Target, a DUF3805 domain-containing protein from Bacteroidota: MEKDNTQRFVSLYGFFAIEYPSHWKQETDESRQYIFSNEAGGSGVARIIVFDNEFLGEDAGVKMLEEVFNQNKEFNPSLLAAGKNRFVHFVKEHDVNSSNFTVYYWATAHSDKVVLITYMIQTSMKGMPMPETEKQQIEAMVASLEFMHDTAKHG

Starting design, a 93-residue minibinder: MSRKRRLARRLQEIMEELEEGEDEEEGESEEERLLREIARKMKGYSQMQKFFVIKYLVSSDPDSVIERYAFFNENIGEEAADVLELVDALLRA

The site on the target spans strand residues I49, F51 and L116, a loop running from N53 to L56, and a helix bearing A60, M64, E67 and V68. Binder helix 1 meets the loop, helix 3 lies against both loop and helix, and helix 4 covers the strands. Both chains start with a phenylalanine at position 51.

All structures and binding outcomes here are computed, not measured. Each variant is made from and compared with the template, the best design so far.

F51M changes a binder helix 3 residue that rests against target N53, L56, A60 and M64. Our model suggests that it hinders recognition of the target, so it is dropped. The binder adopts a different pose, with M51 touching target F51, M64 and V114. The flexible side chain may favor another, poorer fit.

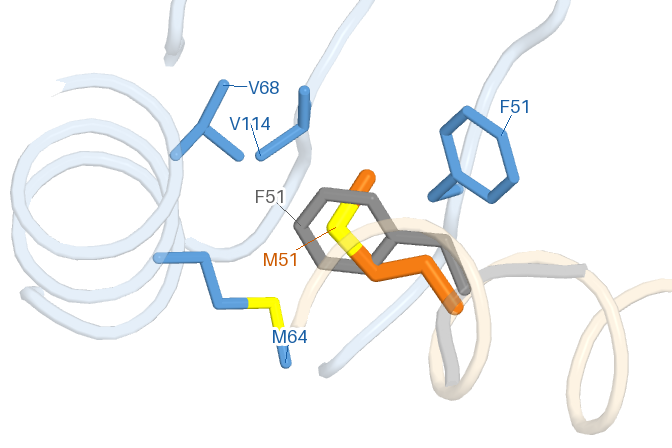
F51M near target F51, M64, V68 and V114, with the old binder laid onto the new pose (old side chain gray, new one orange, target residues blue). Dashes in these pictures mark polar contacts in a single prediction; the discussion ignores those that don't recur across predictions.

D61N alters a binder loop residue with no lasting target contact. In predicted binding, the variant is superior to the template and replaces it. N61 also stays clear of the target, while binder S46 gains a hydrogen bond to target E67. Removing a negative charge may suit this acidic site, but direct contacts do not explain the gain.

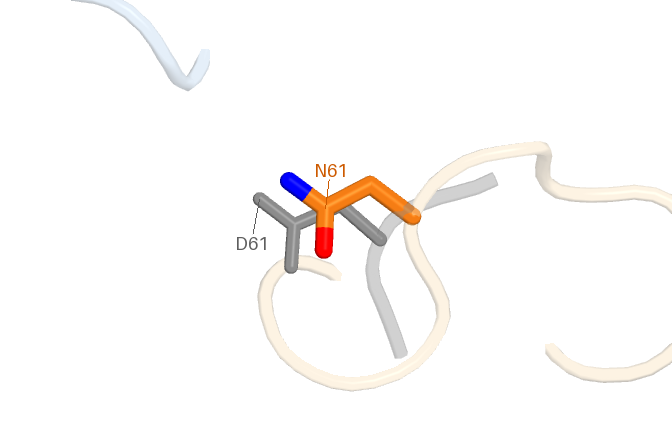
D61N, with no target residue close enough to be drawn.

F51I replaces the binder ring that lies against target D52, N53, L56, A60 and M64, at a position with a backbone hydrogen bond to N53. Per the model, binding moves sharply downward, and the template stands. I51 keeps only target N53, L56 and M64, without the hydrogen bond, and binder Q47 loses target M64. A beta-branched side chain may fit this helical position poorly.

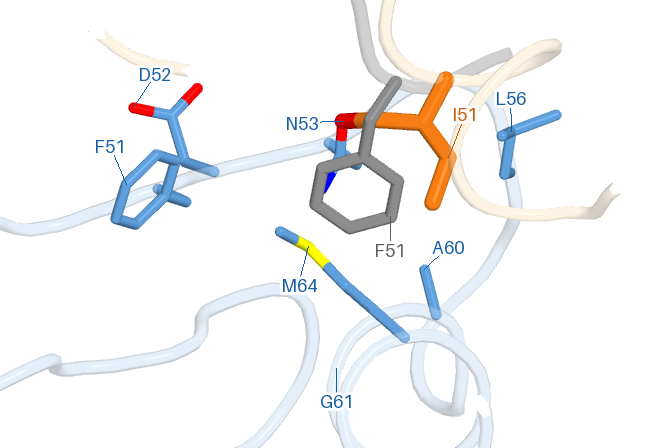
F51I among target D52, N53, L56, A60 and M64.

M15D/F72I changes binder M15, a helix 1 residue with no regular target contact, and F72 in helix 4, which sits against target F51, M64, V68 and L116. The predicted binding verdict is much worsened, and both mutations are discarded. The model cannot place the binder reliably. Aspartate could destabilize the fold, or isoleucine could fit the hydrophobic patch badly, and the two effects cannot be separated.

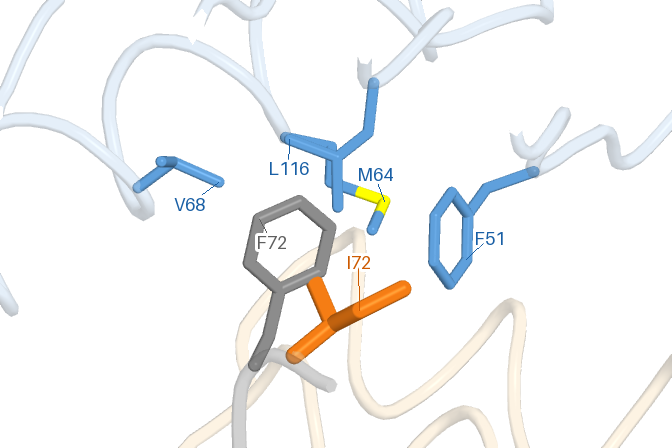
F72I, with the variant laid onto the earlier design's pose beside target F51, M64, V68 and L116.

F71A removes a ring from binder helix 4 that touches target Q33, I49 and L116. Our model suggests that recognition is essentially unaffected, and the template is retained. A71 only grazes target I49, F51, Y105 and L116, while binder S46 and V58 lose their contacts with target E67 and F55, respectively. The ring apparently contributes little.

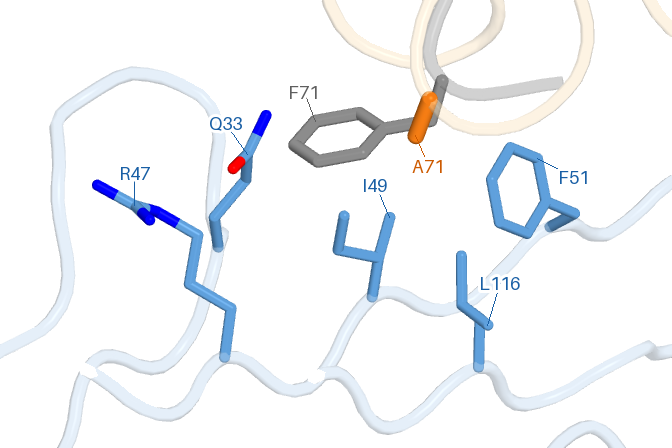
F71A beside target Q33, R47, I49, F51 and L116.

Q47M/I54F alters binder helix 3, where Q47 touches target K63, M64 and E67, and I54 touches target N53, F55 and L56. In binding the target, the variant is expected to be superior, and it becomes the template. M47 adds target L56 and A60 and keeps a backbone hydrogen bond to E67, while F54 rests on target F55 and L56. Binder M48, K50 and F51 gain packing, although S46 and F51 lose hydrogen bonds. Better nonpolar coverage may explain the gain, but this variant isolates neither mutation.

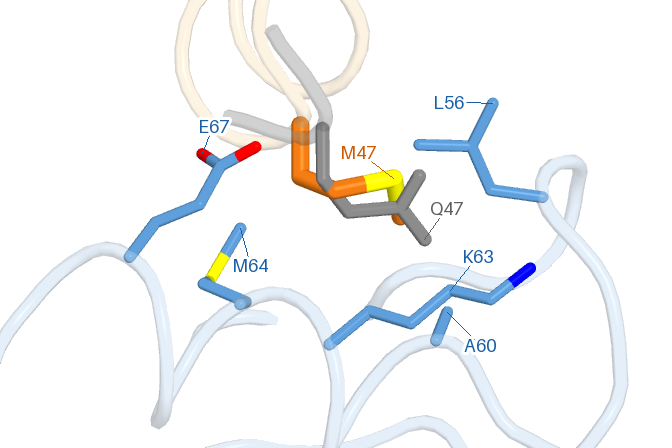
Q47M against target L56, A60, K63, M64 and E67.

F51Y/F71Y adds hydroxyls to binder F51, now against target F51, D52 and M64, and binder F71, now against target Y105. Per the model, binding moves downward, so neither is kept. Y51 hydrogen-bonds to the backbone of target A60 and Y71 to target T118, but binder M47 loses target M64 and binder M48 loses target F51. The new bonds may not repay the cost of burying polar groups and disturbing nearby packing.

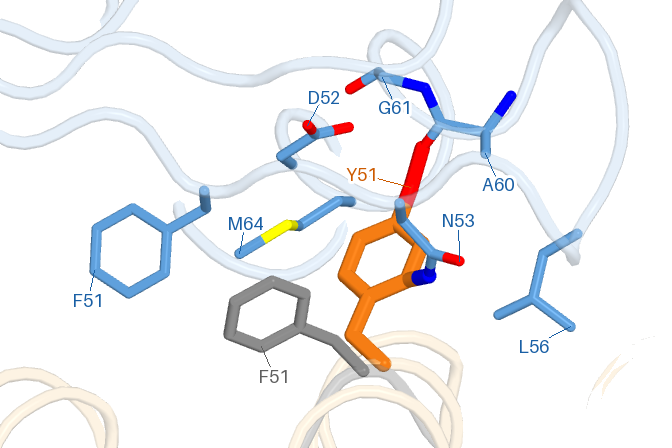
F51Y among target F51, N53, L56, A60 and M64.

F71I swaps the binder ring touching target Y105 for a smaller, branched side chain. The predicted binding verdict is improved, and the mutation joins the template. I71 settles on target I49. Elsewhere, binder F51 regains target L56 and A60, and binder K55 forms a salt bridge with target D52. Isoleucine may fit the strand more neatly than a ring while offering more surface than alanine.

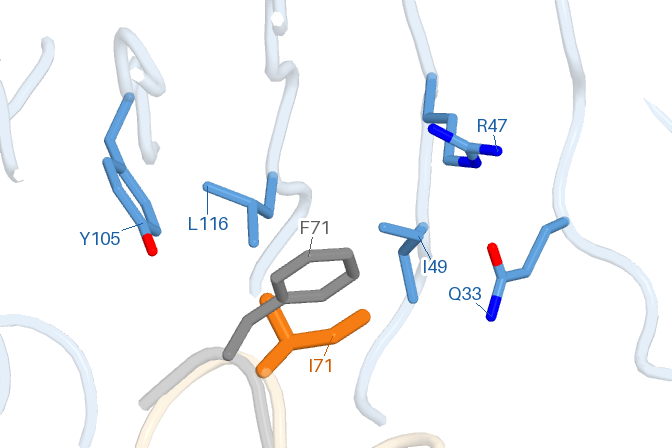
F71I beside target Q33, R47, I49, Y105 and L116.

K55R/Y69F changes binder K55 in helix 3, paired with target D52, and Y69 in helix 4, which leans on target F51. Our model suggests no real effect on recognition, and the template stays. R55 preserves the salt bridge and F69 the ring contact. Either positive residue seems to serve, and the tyrosine hydroxyl looks dispensable.

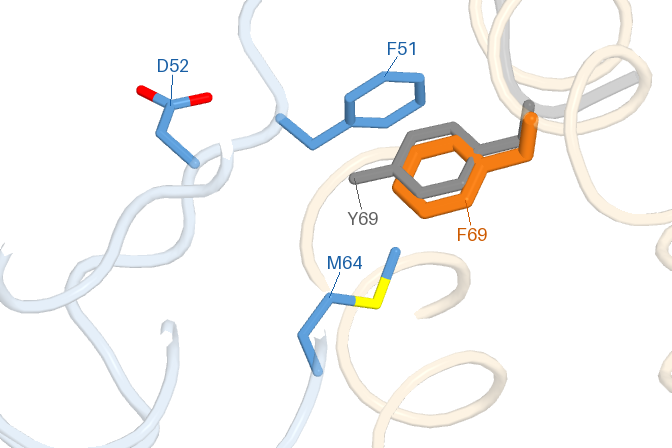
Y69F near target F51, D52 and M64.

Y69L puts an aliphatic side chain where the binder's tyrosine meets target F51. In modelled binding, the variant is inferior to the template and is set aside. L69 still touches target F51, and binder M47 and M48 even gain contacts, so the loss has no obvious source. Since phenylalanine is tolerated, a flat aromatic face probably matches the target ring better.

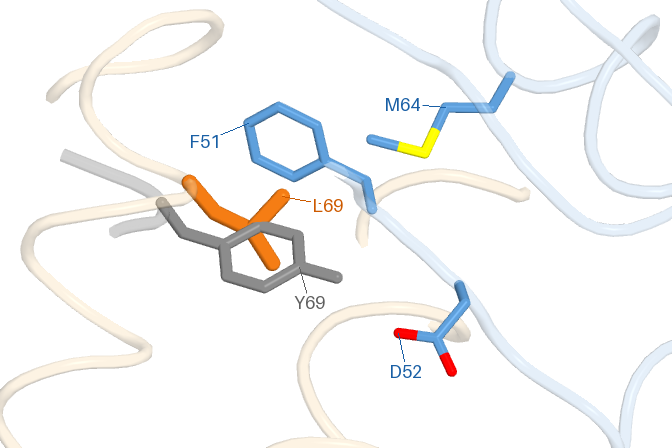
Y69L near target F51, D52 and M64.

M47Q restores glutamine where the binder's methionine touches target L56, K63 and M64. Per the model, binding moves neither up nor down, and M47 remains. Q47 gives up target L56, gains a hydrogen bond to the backbone of target A60 and retains the backbone bond to target E67. This apparently even trade hints that I54F matters more in the earlier pair, though the template has since changed.

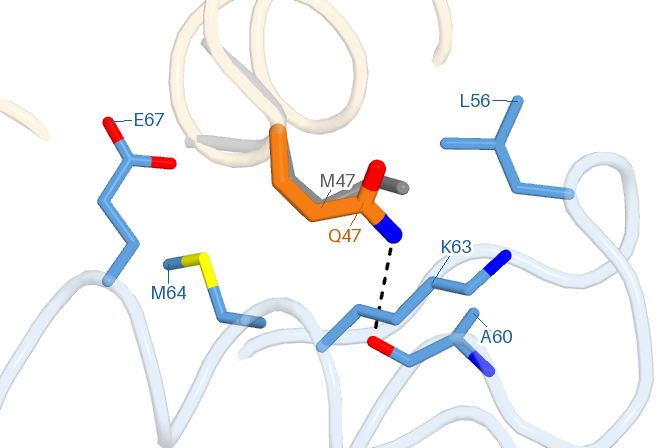
M47Q against target L56, A60, K63, M64 and E67.

R9H alters a binder helix 1 residue lying against target F55. The predicted binding verdict is steady, and the mutation is not adopted. H9 touches the same ring, so arginine's length and charge seem unnecessary here. Elsewhere, binder M47 and M48 lose backbone hydrogen bonds to target E67, and M48 picks up target V68.

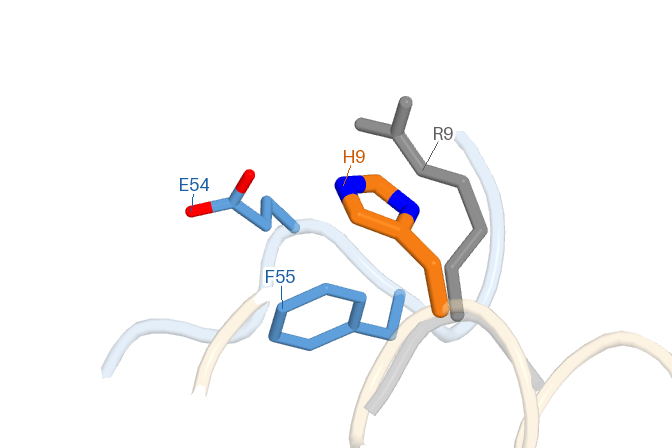
R9H beside target E54 and F55.

F51S/F72L replaces binder F51, which touches target F51, D52, N53, L56, A60 and M64, and binder F72, which touches target F51, M64, V68 and L116. Our model suggests that the pair enhances recognition, and both enter the template. S51 hydrogen-bonds to target N53, while L72 keeps its predecessor's contacts except target M64. Smaller side chains may let the helices seat more comfortably, with serine satisfying a polar partner, but neither mutation can be credited alone.

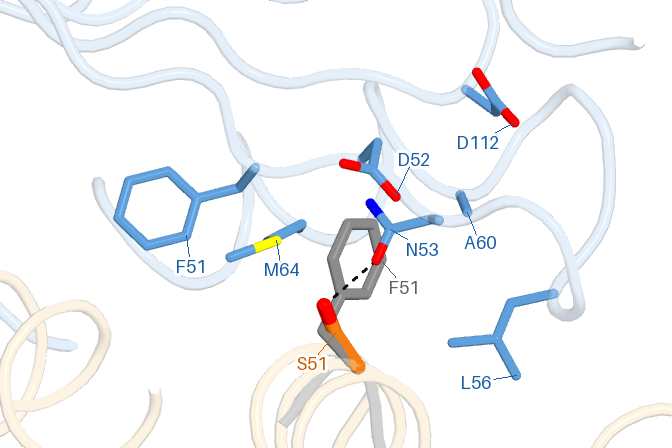
F51S among target F51, D52, N53, L56, A60 and M64.

Q12Y/S46T changes binder Q12 in helix 1, which touches target F55 and hydrogen-bonds to its backbone, and binder loop residue S46, which just brushes target E67. In predicted binding, the variant is on par with the template, which is kept. Y12 shifts to target L56 without the hydrogen bond, and T46 remains marginal. New packing may offset the lost bond.

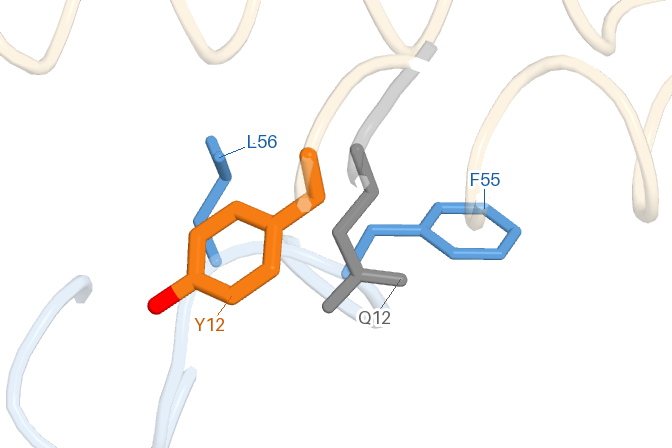
Q12Y beside target F55 and L56.

R68M replaces a binder helix 4 arginine that hydrogen-bonds to the backbone of target S31 and V50 and lies across target I49 and F51. Per the model, binding stays about level, and R68 is retained. M68 loses the hydrogen bonds but keeps the packing, which suggests that arginine's nonpolar stem does much of the work.

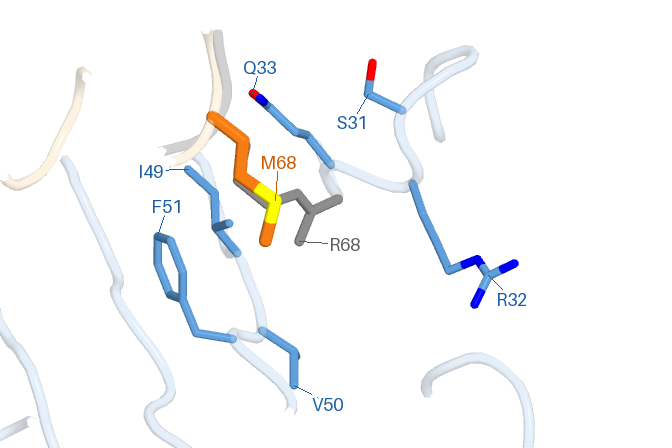
R68M near target S31, I49, V50 and F51.

The best design carries Q47M/F51S/I54F/D61N/F71I/F72L. It is predicted to bind far better than the starting design, with a confidently modelled interface.

Final sequence: MSRKRRLARRLQEIMEELEEGEDEEEGESEEERLLREIARKMKGYSMMQKSFVFKYLVSSNPDSVIERYAILNENIGEEAADVLELVDALLRA

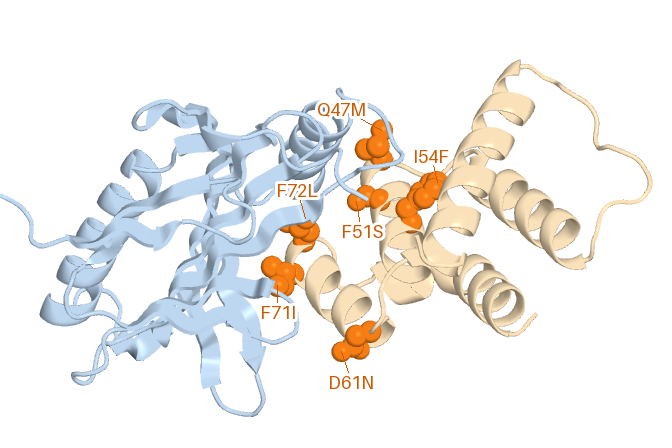
The final complex, with the target pale blue, the binder pale orange and side chains that differ from the start as orange spheres.

The predictions favor a binder that covers two hydrophobic areas. At the target's F55/L56 loop, they favor binder F54, backed by A8, Q12, K50 and V58. Over target I49, F51, V68 and L116, they favor an aromatic ring at binder position 69, isoleucine at 71, and a long side chain, arginine or methionine, at 68. Leucine at 72 is favored together with a small polar serine at 51, facing target N53. A positive residue at binder position 55 pairs with target D52, methionine or glutamine at 47 lies along the target helix, and neutral asparagine is preferred to aspartate at 61.

In the binder, the predictions argue against methionine or isoleucine at 51, leucine at 69, and the pairs F51Y/F71Y and M15D/F72I. Side-chain shape appears to matter more at this site than simply adding contacts or hydrogen bonds.